Shaping a nanobody against an FkbM family methyltransferase

The surface this nanobody covers, on an FkbM family methyltransferase from the TACK group, combines a hydrophobic patch, a helix lined with glutamates, an exposed strand and several further acidic side chains. All structures and outcomes described here are computed predictions rather than measurements.

Target sequence: MHWTIYEAFDYGEYKSLSVKDRVVVDVGAFVGDSAIYFALKGADKVIALEPHPEAYKEMLENIRLNKLENVIVPINAGLASRRGKICIERVDVERTIGTYHRPSSDGEIIALCLGELINKYGIDSNGALKLDCEGCEYDVILNDYAHVKLFDEIILECHSNVGGKPSELLKVLSRDYRCKIVKKHERTWTIHCVRK

Starting nanobody: QVQLVESGGGVVQAGGSLRLSCAASGSTSGIFKMAWYRQAPGNVRRLVAAIGVFSGVTNYEDSVRGRFTISRDNAENTVSLQMNSLKPEDTAIYYCNVIRLRRGRRRIYESWGQGTQVTVSS

Folding the sequences together gives this model.
């Protein structure tokens, strides 16, 4: 059974990112939907990070079903400004009234940094970066800009009131990039940046 | 929030069949795994079968493998459990379960149905 990810997901904002013949770092890959999209659009390699083990397992299956093992490198990790660990959490939702129970720990997973990914995979100045990791984009952009600026093109999804303000990210990125907001929905901003 | 509506439970003779159904509605974006659990009296709730929403990959508890089939209707966000060759030890409350992840987060949300009684008499 073959699942066609291109037809199953809305990739409107991701269309802005030019991925053909590039190495793409895909942070927050979920079940592999964005990574498969980038691979089908002609990326040479997609380094796909998803910290949650159950979503990561689904990503592996989706990559296999689409025969993209030679293009997509799946990694069960998060991203941070420096190597460390992040907590995985679980919330049980009370089914009768929709009340959220207090989060509990579901373990820890490694967070990698851009420097080690760039070195390990030989990512040159032609690389593309997708950041969708709710909060980690602030940490990475504000505290590890030296490695962020090595990418030719960036697309990020950021949330107001989670880790900072979108305007802070734009200020830093505008040093080296021409950025525009390609989507704004409630508290979520999608920002596309191309090197000047 | 996800709302889960289960149906199809009841009383059946050993060797018989039942089909459970569960429809997910509400905030269904990000659901990536659907499952059936069961709880017999005096026992903990245990996994019976699970299916990956995007992959279609299934898992079964050993005691039901070959007798139960989990399936999913993509168009309706509905998961079903076909239960054949039922045995008295299959008697339990059966619960629909979904796991949802908001993209980019480290937190999963697990939602449960109200449960439906299956009673297998000899």
């Amino acid at each position: 059974m073959h699942w066609t990810i291109y037809e199953a997901f809305d990739y409107g904002e991701y269309k802005s990112l030019s991925v053909k013949d590039r190495v793409v770092v895909d942070v927050g890959a979920f079940v592999g939907d964005s990574a498969i999209y980038f691979a089908l659009k002609g990326a040479d390699k997609v380094i796909a990070l998803e910290p949650h083990p159950e979503a990561y397992k689904e990503m592996l299956e989706n990559i296999r079903l689409n025969k993209l093992e030679n293009v997509i490198v799946p990694i069960n990790a998060g991203l941070a400004s420096r190597r460390g660990k992040i907590c995985i959490e679980r919330v049980d939702v009370e089914r009768t009234i929709g009340t959220y129970h207090r989060p509990s720990s579901d373990g820890e997973i490694i967070a990698l940094c851009l420097g080690e990914l760039i070195n390990k995979y030989g990512i040159d100045s032609n690389g593309a970066l997708k950041l969708d990791c709710e909060g980690c984009e602030y940490d990475v952009i504000l505290n590890d800009y030296a490695h962020v600026k090595l990418f030719d093109e960036i697309i990020l999804e950021c949330h107001s009131n989670v880790g900072g303000k979108p305007s802070e990210l734009l200020k830093v990125l505008s040093r080296d990039y021409r950025c525009k907001i390609v989507k704004k929905h409630e508290r979520t901003w999608t920002i596309h940046c191309v090197r000047k | 929030q996800v709302q889960l509506v289960e149906s199809g439970g009841g009383v059946v003779q050993a060797g018989g069949s039942l089909r459970l159904s569960c429809a997910a509605s509400g905030s269904t974006s990000g659901i990536f795994k659907m499952a059936w659990y069961r709880q017999a009296p005096g026992n903990v709730r245990r996994l019976v079968a699970a299916i990956g929403v995007f992959s279609g990959v299934t898992n079964y508890e050993d005691s039901v493998r070959g007798r139960f089939t989990i399936s999913r209707d993509n168009a309706e966000n509905t998961v079903s459990l076909q239960m054949n060759s039922l045995k008295p030890e299959d008697t339990a409350i059966y619960y629909c379960n979904v796991i949802r992840l908001r993209r980019g987060r480290r937190r999963i949300y697990e939602s449960w149905g109200q449960g439906t009684q299956v009673t297998v008499s000899s």

Residues are numbered sequentially along each chain, not by an antibody scheme. At the start, the binder's CDR1 and CDR2 loops cover the patch around target Phe30 and Val31 and the helix bearing Glu58, while CDR3 pairs its backbone with the target strand from Glu89 to Val93. Each round makes one binder mutation in the working design, the best found so far.

Round 1 tries S55F in CDR2, where the serine hydrogen-bonds to target Glu58. The mutant scores far below the starting design and is dropped. No reliable placement on the target emerges, so there are no new contacts to read, though one possibility is that a rigid ring is too bulky here.

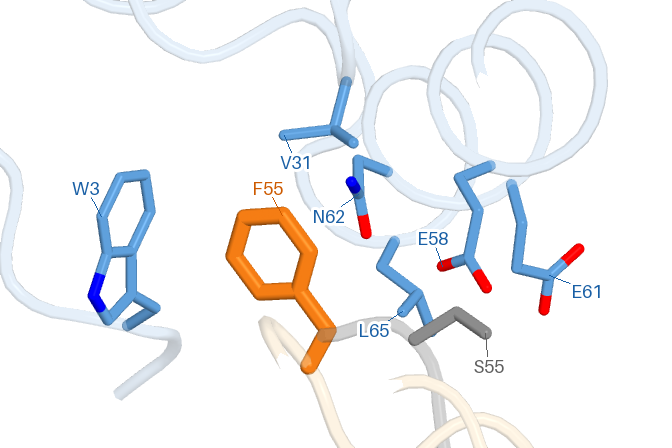
S55F, with the old side chain in gray, the new one in orange and target residues including Glu58, Asn62 and Leu65 in blue. Each close-up shows one of several predicted models, with close polar atoms joined by dashes; a bond that most other predictions lack is treated as absent in the text.

In round 2, Y109F removes the hydroxyl from a CDR3 tyrosine lying against target Val91, Val93 and Tyr100. It scores about level with the working design, and tyrosine stays. Phenylalanine still meets Val91 and Tyr100, though not Val93, suggesting that the hydroxyl adds little.

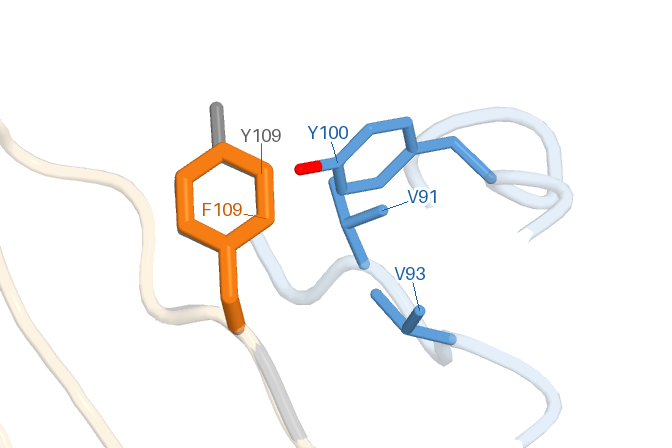
Y109F beside target Val91, Val93 and Tyr100.

Round 3 makes L101G, removing a CDR3 side chain that rests on target Phe30. The result scores above the working design and takes its place. Glycine hardly reaches Phe30, but binder Arg103 gains a salt bridge to target Glu13, and binder Phe54 and Ser55 gain backbone hydrogen bonds to Glu58, while a few packing contacts lapse. A smaller, more flexible residue may let the loops settle into better polar contacts.

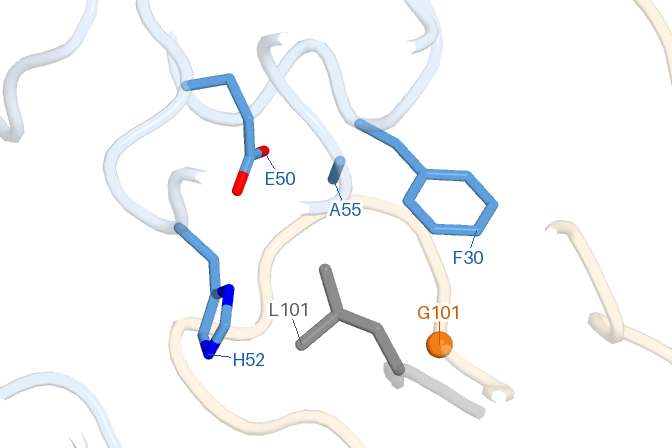
L101G with target Phe30, Glu50, His52 and Ala55.

Round 4 tests S55L, replacing a serine that now hydrogen-bonds to target Glu58 and Asn62. The outcome is essentially a tie, so serine remains. Leucine gives up those bonds and lies against target Asn62 and Leu65, while binder Lys33 gains a salt bridge to Glu58. The new contacts plausibly offset the lost ones.

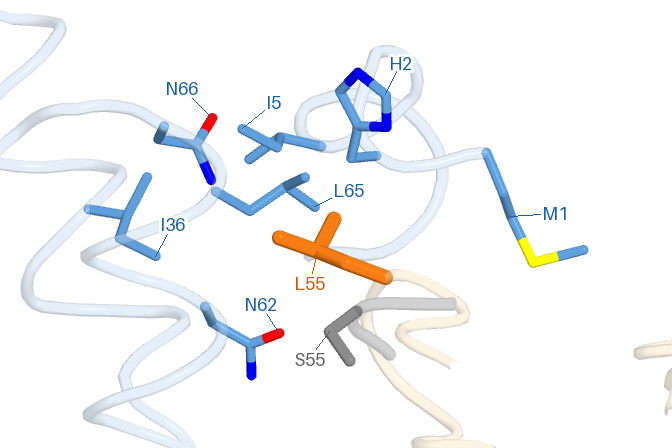
S55L, with the old binder laid onto the new pose, near target Ile5, Asn62 and Leu65.

Round 5 brings S111D to a CDR3 serine that only grazes target Val93. This scores about the same as the working design and is not kept. Aspartate makes fuller contact with Val93, but a carboxylate probably has little to gain from a valine.

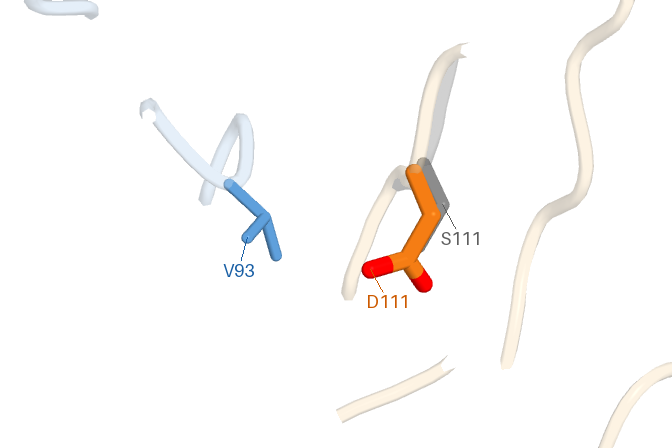
S111D next to target Val93.

In round 6, F54E replaces a CDR2 phenylalanine that nestles among target Ile5, Ala8, Phe9 and Val31 and makes a backbone hydrogen bond to Glu58. The mutant scores below the working design and is set aside. Glutamate loses these contacts and merely brushes target His2, Thr4 and Asn62. Burying a charge is costly, so it is likely a poor match for this hydrophobic patch.

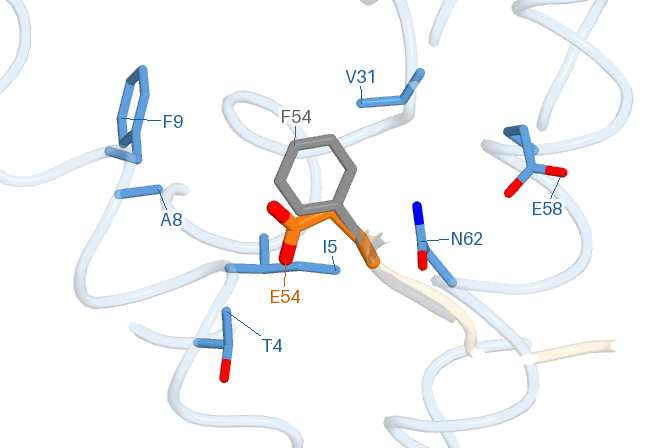
F54E among target residues including Ile5, Ala8, Phe9 and Val31.

Round 7 makes F32Y in CDR1, where the ring touches target Phe30, Val31, Glu54 and Ala55. Tyrosine scores below phenylalanine, which stays. The new ring trades Glu54 for Glu58, binder Lys33 loses its salt bridge to Glu54, and binder Phe54 loses its backbone bond to Glu58. Making room for the hydroxyl may disturb these neighbors.

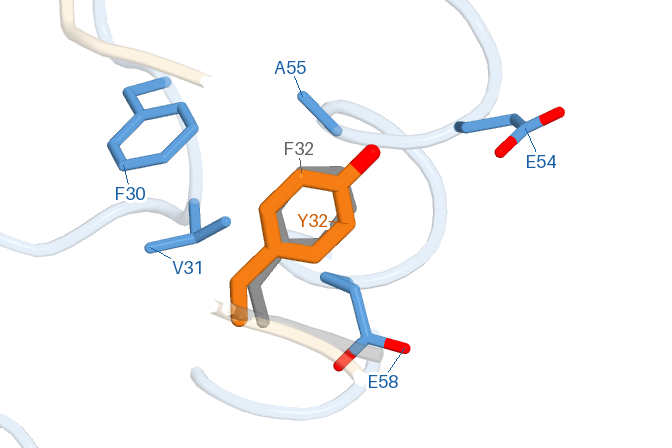
F32Y with target Phe30, Val31, Glu54, Ala55 and Glu58.

Round 8 tries S55V at the serine bonded to target Glu58 and Asn62. It scores below the working design and is discarded. Valine touches Asn62 and Leu65 as leucine does, but the binder shifts, and its Phe54 loses contact with target Ala8 and Phe9. Since leucine is tolerated, losing the hydroxyl cannot be the whole explanation. Shape probably matters: flexible leucine may fit where valine, branched next to the backbone, and the larger phenylalanine do not.

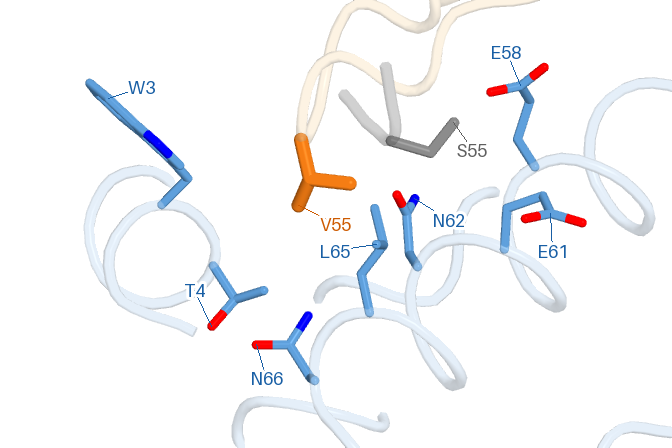
S55V near target Glu58, Glu61, Asn62 and Leu65.

In round 9, S111F puts a ring in place of the serine that skims target Val93. The two designs score about evenly, and serine is retained. Phenylalanine leans on Val93, while binder Trp112 loses contact with target Glu94. With aspartate also neutral, this position appears to have little influence.

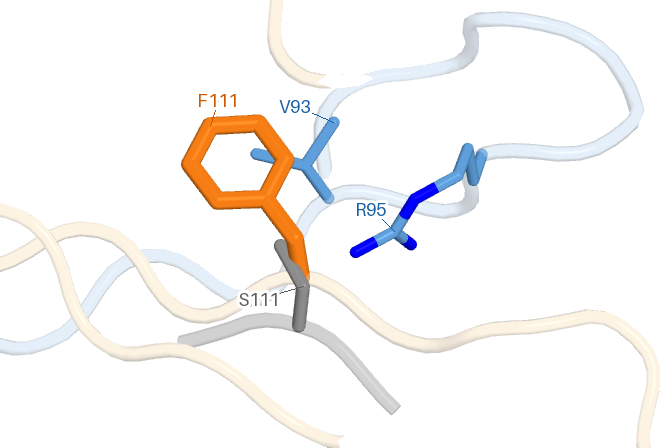
S111F beside target Val93 and Arg95.

Round 10 makes F54A, cutting away the ring that contacts target Ile5, Ala8, Phe9 and Val31. The working design scores above this mutant and stands. Alanine reaches only Ile5, and the losses elsewhere include the salt bridge from binder Arg103 to target Glu13. Because an uncharged replacement falls short as glutamate does, the ring's hydrophobic bulk is probably what counts.

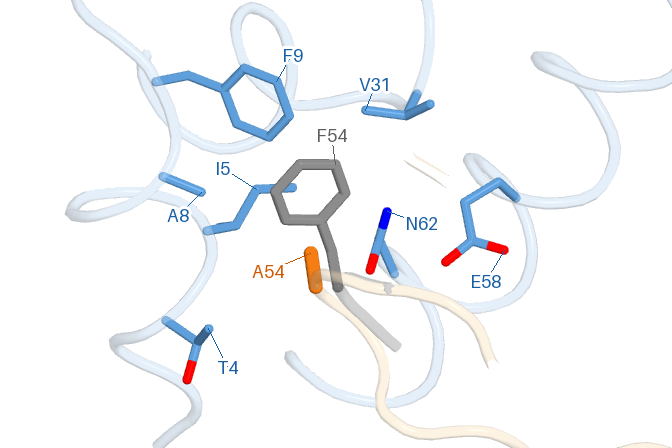
F54A with target Ile5, Ala8, Phe9 and Val31 among the residues drawn.

Round 11 tests G52L at a CDR2 glycine in marginal contact with target Glu58. It scores far below the working design, so glycine stays. Leucine presses against Glu58 and Glu61, and binder Ser55 loses a hydrogen bond to Glu58. A likely cause is that a greasy side chain crowds these carboxylates and screens them from water without offering a polar partner. Added contact can carry a cost.

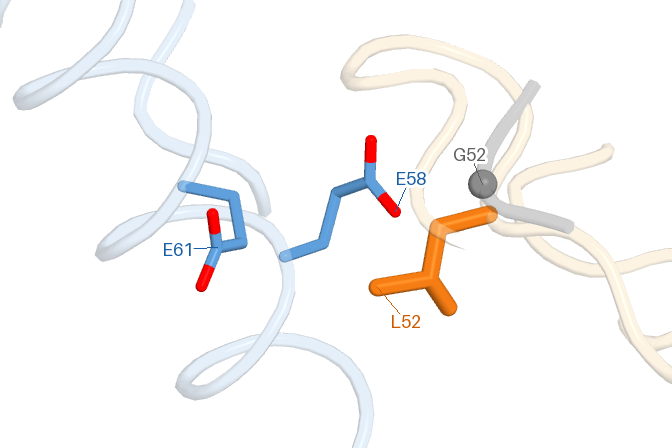
G52L facing target Glu58 and Glu61.

In round 12, E110W replaces a CDR3 glutamate that forms a salt bridge with target Arg90 and pairs its backbone with Val91 and Val93. There is no real change in standing, and glutamate is kept. Tryptophan preserves the pairing and lies against target Glu54, Arg90 and Asp92, while binder Trp112 gains hydrogen bonds to Asp92 and Val93. These gains may balance losing the salt bridge and CDR2's backbone bonds to target Glu58.

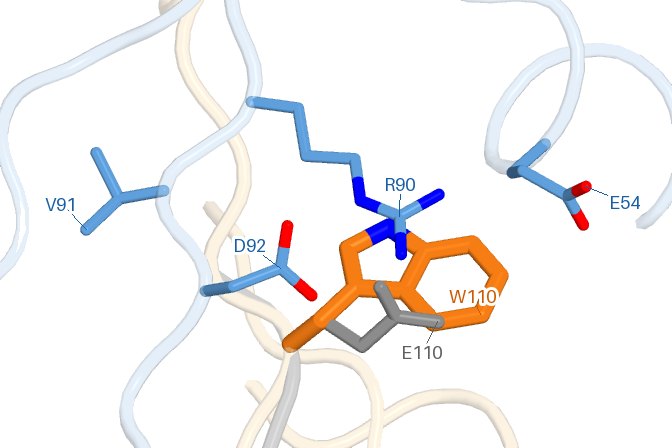
E110W with target Glu54, Arg90, Val91 and Asp92.

Round 13 makes R105S in CDR3, where the arginine rests against target Glu134, without a salt bridge in the working design. Serine scores above arginine, and the mutation is carried forward alongside L101G. It hydrogen-bonds to Glu134, binder Arg102 gains a salt bridge to that same glutamate, and binder Tyr109 gains contact with target Tyr100, although CDR2's backbone bonds to Glu58 lapse. The short side chain may give a better-placed arginine access to the charge.

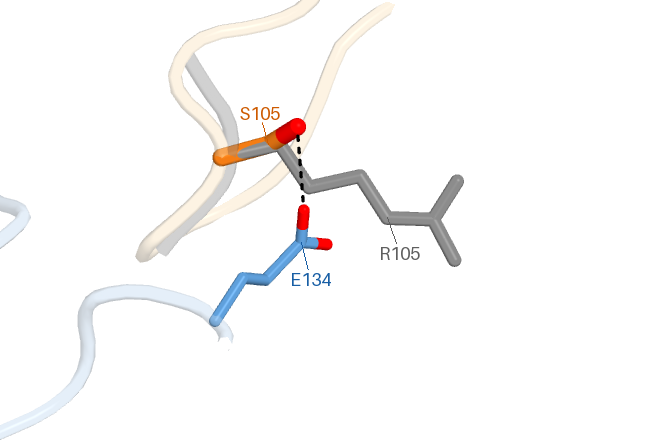
R105S next to target Glu134.

Round 14 tries E110T at the glutamate that bridges to target Arg90. It scores on a par with the new working design and is not adopted. Threonine touches Arg90, hydrogen-bonds to target Asp92 and keeps the backbone pairing with Val91 and Val93. Glutamate, tryptophan and threonine all preserve that pairing, which suggests it matters more than the side chain.

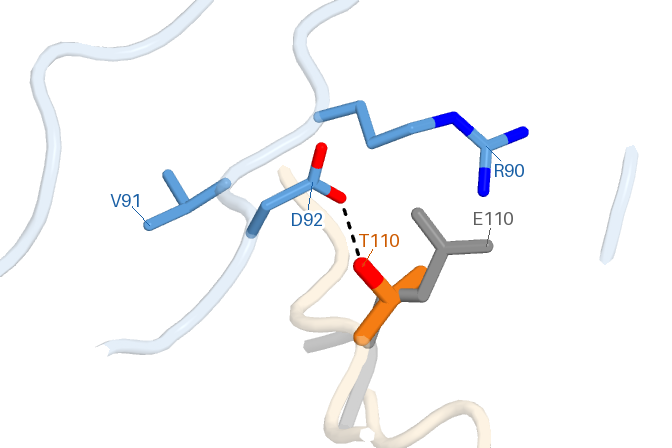
E110T beside target Arg90, Val91 and Asp92.

In round 15, V57T alters a CDR2 valine that sits against target Glu61. Neither version scores clearly above the other, so valine remains. Threonine keeps the contact and adds a hydrogen bond to Glu61, which may be worth little more than the bonds to water it replaces.

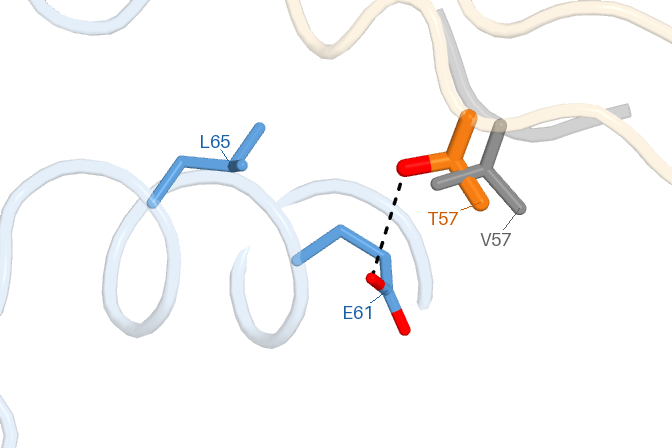
V57T with target Glu61 and Leu65.

Round 16 makes I108Y in CDR3, where isoleucine contacts target His52, Glu54 and Arg90 and pairs its backbone with Glu89 and Val91. The mutant scores below the working design and is dropped. Tyrosine keeps the pairing and His52, reaches target Phe30 and hydrogen-bonds to Glu50, but leaves Glu54 and Arg90. Binder Arg106 also loses its salt bridge to Glu89, and binder Tyr109 parts from target Tyr100. The larger ring seems to unsettle its neighbors along the strand.

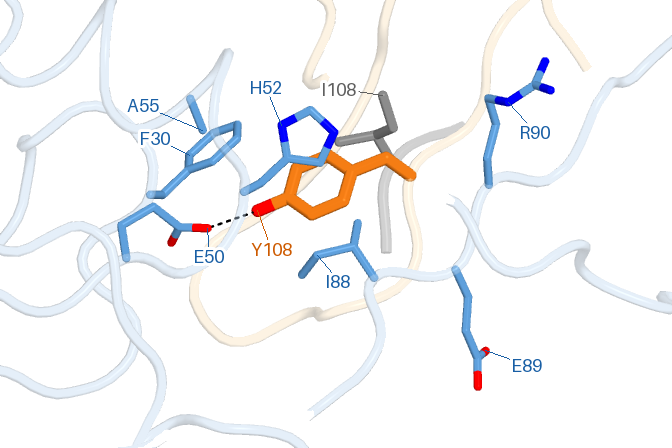
I108Y among target residues including Phe30, Glu50, His52 and Arg90.

The best design overall is L101G/R105S, which scores far above the start and has a confidently predicted interface.

Final nanobody: QVQLVESGGGVVQAGGSLRLSCAASGSTSGIFKMAWYRQAPGNVRRLVAAIGVFSGVTNYEDSVRGRFTISRDNAENTVSLQMNSLKPEDTAIYYCNVIRGRRGSRRIYESWGQGTQVTVSS

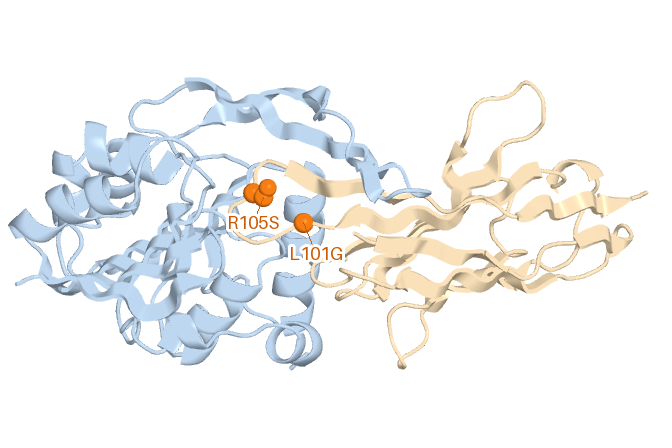
The whole final complex, with the target in pale blue, the binder in pale orange and the changes L101G/R105S marked by orange spheres.

For this target, the predictions favor a binder with phenylalanine at positions 32 and 54, covering the hydrophobic surface that includes target Phe9, Phe30 and Val31. They also favor a CDR3 whose backbone, at positions 106, 108 and 110, pairs with the target strand from Glu89 to Val93, with a compact isoleucine at 108. In the final model, positive side chains meet the acidic surface: binder Lys33 with target Glu54, Arg102 with Glu134, Arg103 with Glu13 and Asp33, and Arg106 and Arg107 with Glu89, though no round tests these directly.

Small residues are preferred at several binder positions, namely glycine at 52 and 101 and serine at 105, while 55 accepts serine or leucine. Positions 57, 109, 110 and 111 tolerate the replacements tried without gaining from them. The changes to avoid, all predicted to weaken binding, are removing the ring at 54, placing leucine at 52, putting phenylalanine or valine at 55, and introducing tyrosine at 32 or 108.